Biochemist: Which surface of the target does this minibinder cover?

Structural biologist: A leucine-rich helical patch, with adjoining loops and strands, on a plasmid stabilization protein from Paraburkholderia. All the structures and binding effects we discuss are computed, not measured.

Biochemist: The target sequence is: MTHRVVILESAEDDIREIRRYVVSQFGQNTWSQTWSTLKQTIRRLADFPDSGGRVDELRELNMIQFRQVISGANRVVYQVADDMVYVHVVCDSRMDLTALLHRRLLRSI

The starting binder is: DYKKREGESEEEWRKRRREIKVEMKKRFHELKRIIKEFGDSKEGREAQRQLNELLKNYLDLEQNPN

Modelled complex:
């Protein structure tokens, strides 16, 4: 059964930040390749929602419902609920996810 | 709860959602203070558990936008 993929506002912000960084450091062509890879990764979740692996950082916080998939140098952190896939985070795969989420909560007014 | 209620207008939900975020931020700062002050004590571990729950609730709220 095909799921509907929703990129949450926070994840859209993540993508815009990655774009700004990649364009600045590596140019538009590199961003086009990065974005193409990200789109393909995210679209595949509609047909393969359970393909992602564990997110160890979040499981340590008793948040076992999250999964992640790698997309080049980035990862996509998402949750499957009913017939929906909610993309919560798109970040460099080496980034401290827990610290990112804490900072996000502090910035959310 | 962290969802728009039946009969609630978009403006009412937007306001309530904002108020929920304000309370979450206050609670986050209080829990961080307790964890810093008490460390790996009974009080600190309980505060850490509550902080994890707060983060989970925040992520649930994000799935219900204004």
């Amino acid at each position: 059964m095909t799921h509907r993929v929703v990129i949450l506002e926070s994840a859209e912000d993540d993508i815009r930040e990655i774009r700004r960084y990649v364009v600045s450091q590596f140019g538009q062509n590199t961003w086009s390749q990065t974005w193409s890879t990200l789109k393909q990764t995210i679209r595949r979740l509609a047909d393969f929602p359970d393909s992602g692996g564990r997110v160890d950082e979040l499981r340590e916080l008793n948040m076992i419902q999250f999964r992640q998939v790698i997309s080049g140098a980035n990862r996509v952190v998402y949750q499957v609920a009913d017939d929906m896939v909610y993309v919560h985070v798109v970040c460099d795969s080496r980034m401290d996810l827990t610290a990112l989420l804490h900072r996000r909560l502090l910035r959310s007014i | 709860d962290y969802k728009k209620r039946e009969g609630e207008s978009e403006e009412e939900w937007r306001k309530r959602r904002r108020e929920i975020k304000v309370e979450m931020k206050k609670r986050f700062h209080e829990l961080k203070r307790i964890i810093k002050e008490f460390g790996d004590s009974k009080e600190g571990r309980e505060a850490q558990r509550q902080l994890n729950e707060l983060l989970k609730n925040y992520l649930d709220l994000e799935q219900n936008p204004n």

What does the swap E62S do?

Structural biologist: It ranks worse. Binder Glu62 hydrogen-bonds to target Ser10. Serine may be too short to do so, but its placement is uncertain. The starting design remains our baseline, the best so far.

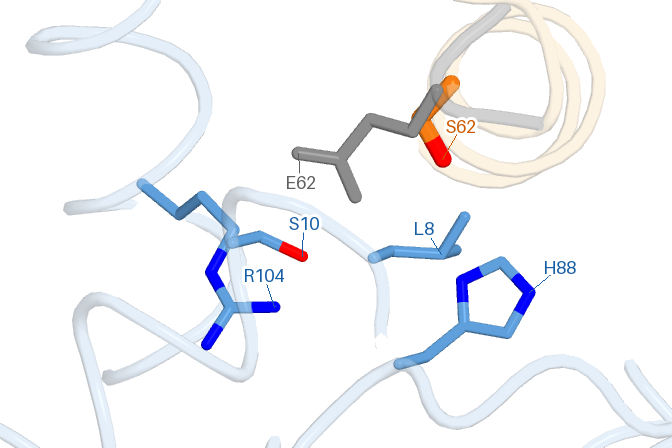
E62S near target Ser10, His88 and Arg104, with the old side chain gray, the new one orange and target residues blue. Each close-up shows one of several predicted models, with close polar atoms joined by dashes; some don't hold up in repeat predictions, and the text doesn't count them.

Biochemist: And F28Y, in the first helix?

Structural biologist: That ranks better and becomes the baseline. Both rings lie against target Leu105 and Leu106. Tyrosine gives up contact with target His102, which binder Leu51 picks up, while binder Tyr58 gains a hydrogen bond to target Ser108. The benefit may therefore be indirect.

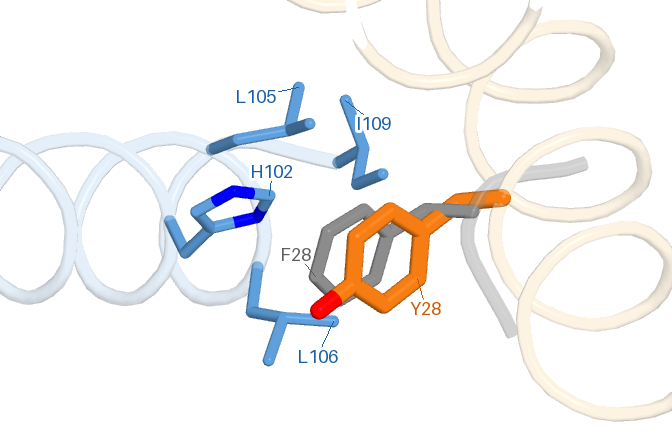
F28Y beside target His102, Leu105 and Leu106.

Biochemist: What about K25E?

Structural biologist: It is predicted to destabilize the complex. Either side chain touches target Ile109, but binder Lys21 loses its contact with that residue. Reversing the charge may unsettle this stretch of helix.

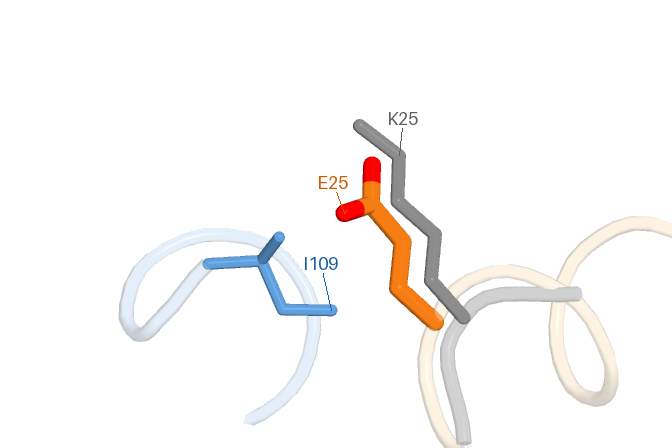
K25E beside target Ile109.

Biochemist: How does N52D fare, in the second helix?

Structural biologist: It ranks worse. Aspartate meets target Leu61 just as asparagine does, and the binder even gains packing elsewhere, so the contacts don't explain it. A charge beside leucine may be costly.

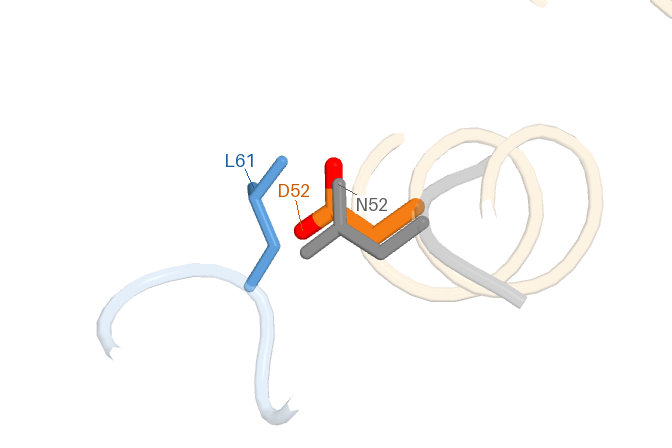
N52D beside target Leu61.

Biochemist: And Q63P?

Structural biologist: This round ranks far worse. Binder Gln63 rests against target Tyr86 and His88 and hydrogen-bonds to the latter. Proline cannot be placed reliably, but it lacks that polar group and tends to disrupt helices.

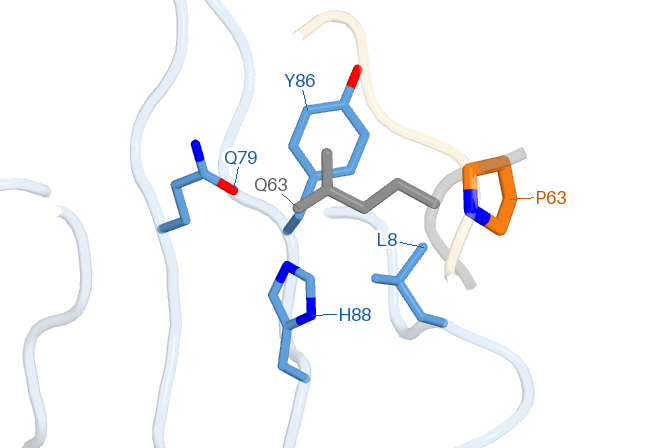
Q63P near target Gln79, Tyr86 and His88.

Biochemist: What happens with R18F+Q63R?

Structural biologist: The pair is predicted to stabilize the complex, and both carry forward. Binder Phe18 reaches target Ile109, where arginine had no lasting contact. Binder Arg63 spans target Gln79, Tyr86 and His88. Elsewhere, binder Glu62 gains a hydrogen bond to target His88 and a salt bridge with target Arg104, and binder Lys25 bonds to the target's Leu106 backbone, though binder Tyr58 loses its hydrogen bond. Neither swap can take sole credit.

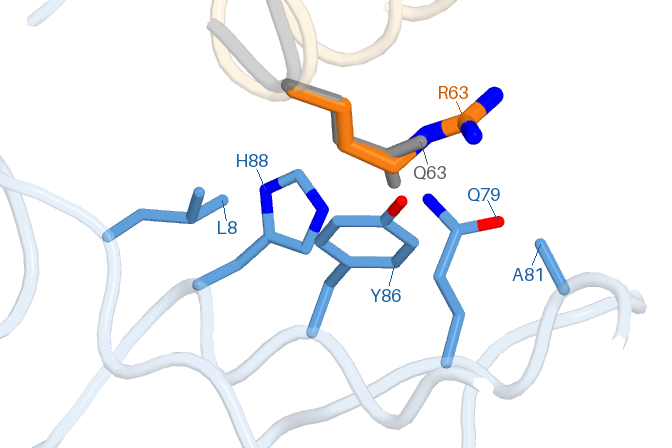
Q63R near target Gln79, Tyr86 and His88.

Biochemist: And E62I on that baseline?

Structural biologist: It ranks far worse. Isoleucine touches target His88 but forfeits glutamate's two hydrogen bonds and salt bridge, and neighboring binder residues lose packing too. Hydrophobic contact seems a poor substitute for that polar network.

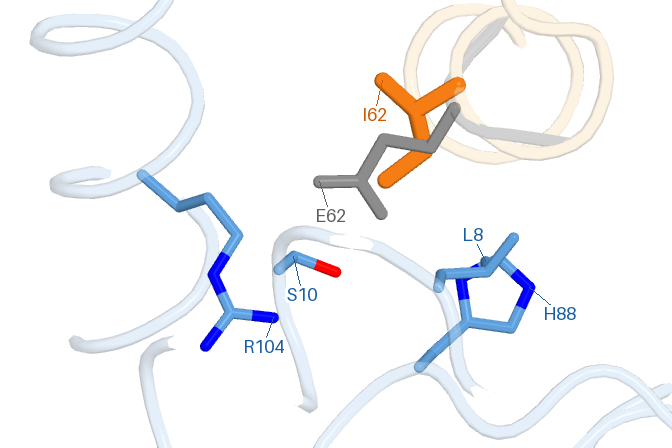
E62I near target Ser10, His88 and Arg104.

Biochemist: What does R63L do?

Structural biologist: It is predicted to destabilize the complex greatly. Leucine's position is unresolved, but it probably lacks the reach and polarity that suit arginine to target Gln79, Tyr86 and His88.

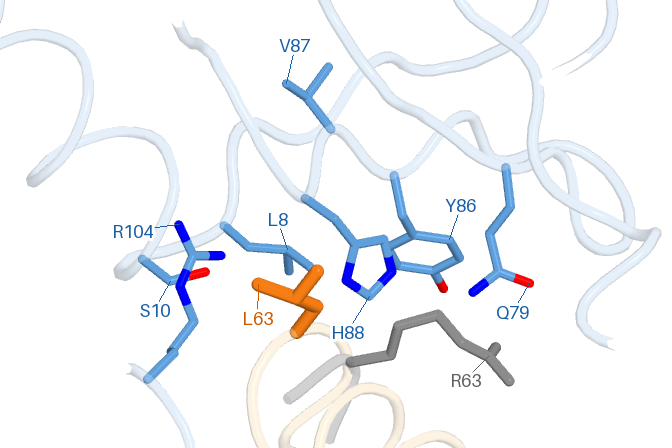
R63L overlaid on the earlier design's pose, near target Gln79, Tyr86 and His88.

Biochemist: How about K21Y+Y28F?

Structural biologist: Together they rank worse. Binder Lys21 sits against target Ile109, whereas tyrosine only grazes the target's Arg104, Leu105 and Ile109. Binder Phe28 keeps the ring's packing but lacks the hydrogen bond Tyr28 makes to target His102 in this baseline. That agrees with the earlier preference for Tyr28, though either swap could contribute.

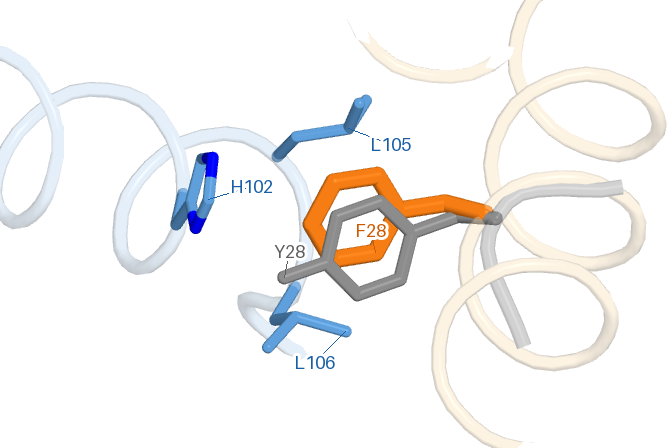
Y28F beside target His102, Leu105 and Leu106.

Biochemist: And L51N+L59K?

Structural biologist: That variant ranks far worse, with no dependable placement for either side chain. Binder Leu51 covers target His102, and binder Leu59 nestles among target Phe66, His88 and Leu101. Burying polar replacements is probably expensive, but their effects can't be separated.

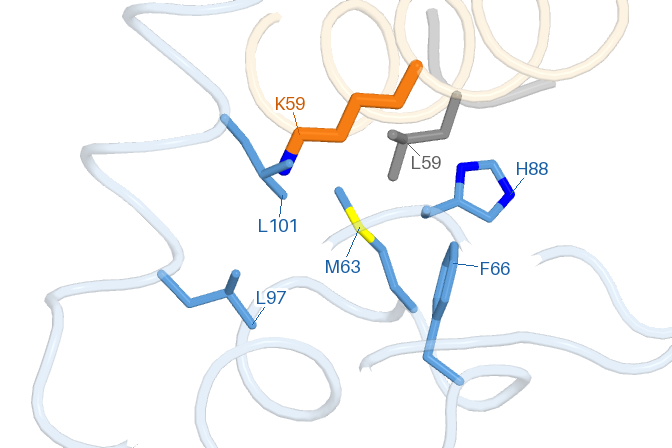
L59K overlaid on the earlier design's pose, near target Phe66, His88 and Leu101.

Biochemist: What comes of N52Q?

Structural biologist: Strong destabilization is predicted. Glutamine keeps the contact with target Leu61 and adds a hydrogen bond to the target's Glu60 backbone, but binder Glu62 loses its links to target His88 and Arg104. The distant losses may outweigh the local gain.

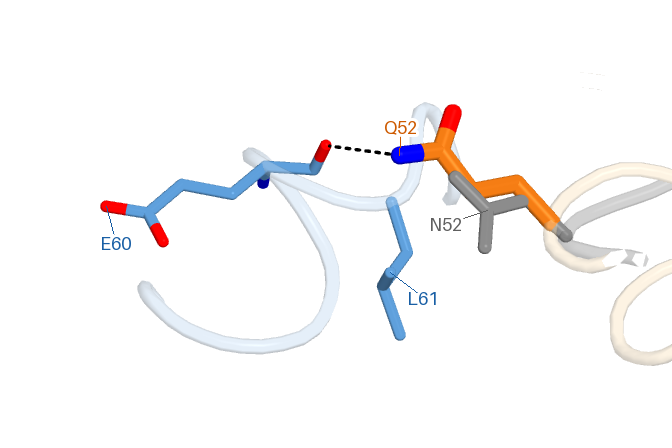
N52Q beside target Glu60 and Leu61.

Biochemist: And M24L+K56W?

Structural biologist: This pair ranks worse. Binder Met24 only brushes target Leu105, and leucine finds no steady partner. Binder Lys56 touches target Met63, while tryptophan spreads over a hydrophobic patch that also includes target Phe66, Val77 and Leu97. However, binder Lys25 shifts its hydrogen bond from the target's Leu106 backbone to that of Ser108, and binder Glu62 loses target His88. The added bulk may disturb the wider fit, though neither swap is tested alone.

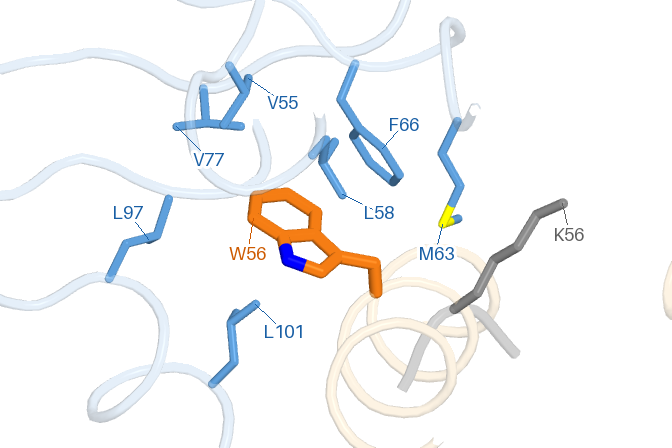
K56W among target Met63, Phe66, Val77 and Leu97.

Biochemist: What about L55N?

Structural biologist: It ranks far worse. Binder Leu55 presses against target Leu101 and His102. Asparagine's location is uncertain, but a polar amide would be expected to replace that packing poorly.

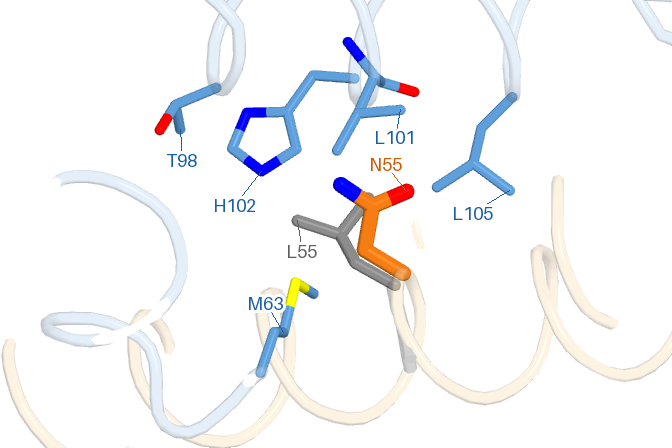
L55N near target Leu101, His102 and Leu105.

Biochemist: How does E62D compare?

Structural biologist: It is predicted to destabilize the complex. Aspartate retains the bond to target Ser10 but loses target His88 and Arg104. The charge is unchanged, so glutamate's extra length appears to matter.

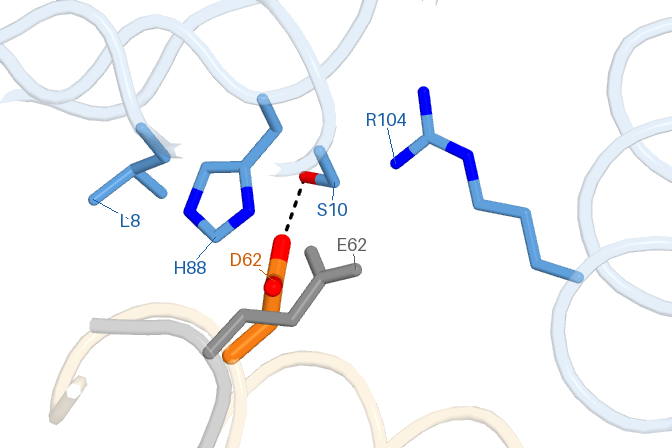
E62D near target Ser10, His88 and Arg104.

Biochemist: And N52Y?

Structural biologist: That round ranks far worse. Tyrosine still meets target Leu61, but binder Leu51 loses target His102, and binder Glu62 loses target His88 and Arg104. As with glutamine, a larger residue here may shift the helix.

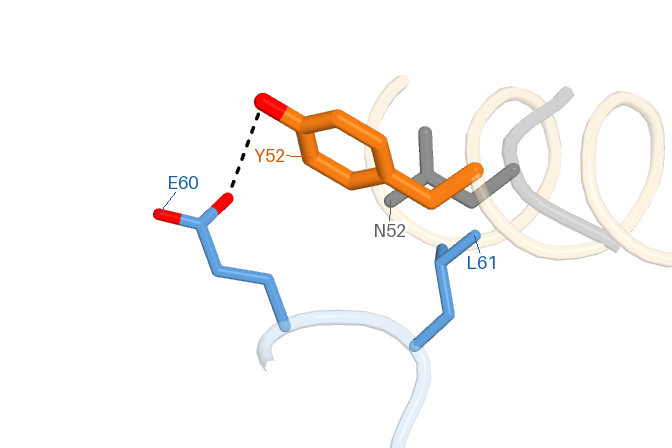
N52Y beside target Glu60 and Leu61.

Biochemist: What does K25Y+L51I do?

Structural biologist: The predictions show a large destabilization, and neither new residue can be located with confidence. Binder Lys25 lies along target Leu106 and Ile109 and bonds to the former's backbone, while binder Leu51 contacts target His102. A rigid ring or a differently branched chain could spoil those fits, but which matters is unclear.

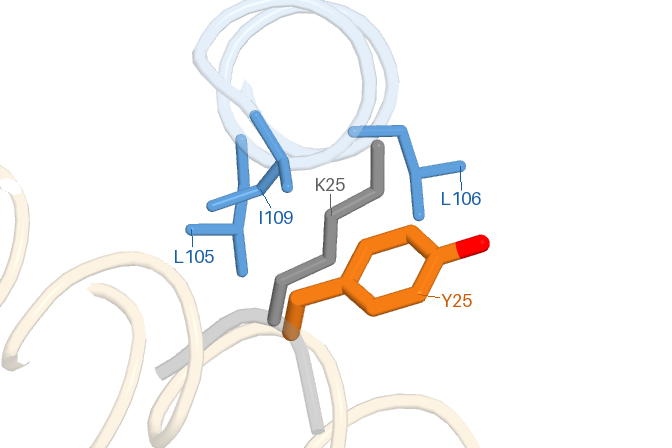
K25Y near target Leu105, Leu106 and Ile109.

Biochemist: And Y58F?

Structural biologist: It ranks better and is kept. Phenylalanine preserves the packing against target Arg104, Leu105 and Ser108. Binder Val22 gains target Ile109, although binder Glu62 loses its bond to target His88. Tyrosine's hydroxyl has no target partner in the baseline, so removing it may make the ring easier to bury.

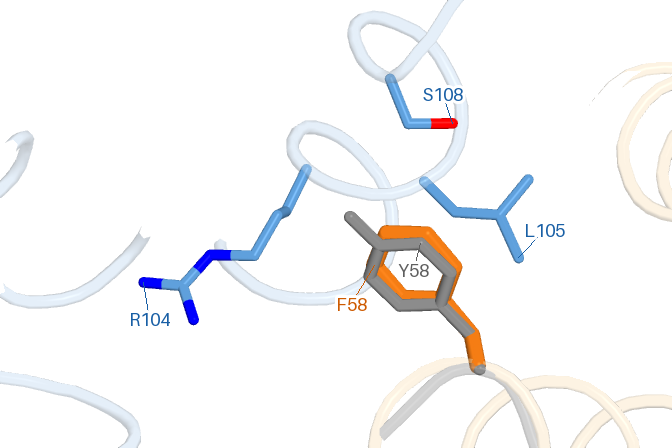
Y58F beside target Arg104, Leu105 and Ser108.

Biochemist: Which design leads overall?

Structural biologist: The one carrying R18F+F28Y+Y58F+Q63R, which ranks far better than the start and has a confidently predicted interface.

Its sequence is: DYKKREGESEEEWRKRRFEIKVEMKKRYHELKRIIKEFGDSKEGREAQRQLNELLKNFLDLERNPN

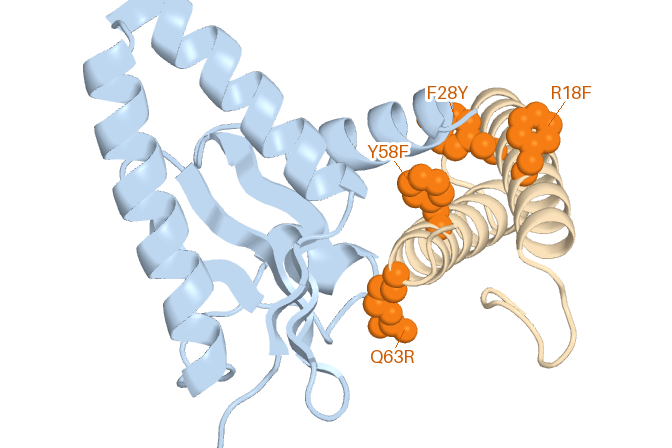
The final complex, with the target pale blue, the binder pale orange and side chains that differ from the start as orange spheres.

Biochemist: So what does this target want from a binder?

Structural biologist: The predictions favor a hydrophobic center with precise polar contacts around it. On the binder's first helix, Phe18, Lys21 and Val22 gather around target Ile109. Binder Lys25 and Tyr28 combine packing with hydrogen bonds, to the target's Leu106 backbone and His102 respectively. On the second helix, leucines at 51, 54, 55 and 59, together with Phe58, cover the patch around target Leu101 and Leu105.

At the edge, the predictions favor long charged side chains: binder Glu62 for target Ser10 and Arg104, and binder Arg63 for target Gln79, Tyr86 and His88. Binder position 52 does best as small, neutral asparagine. They argue against polar replacements for the central leucines, an acid at 25, shorter or nonpolar residues at 62 and 63, and bulk that adds local contacts at the expense of the wider fit.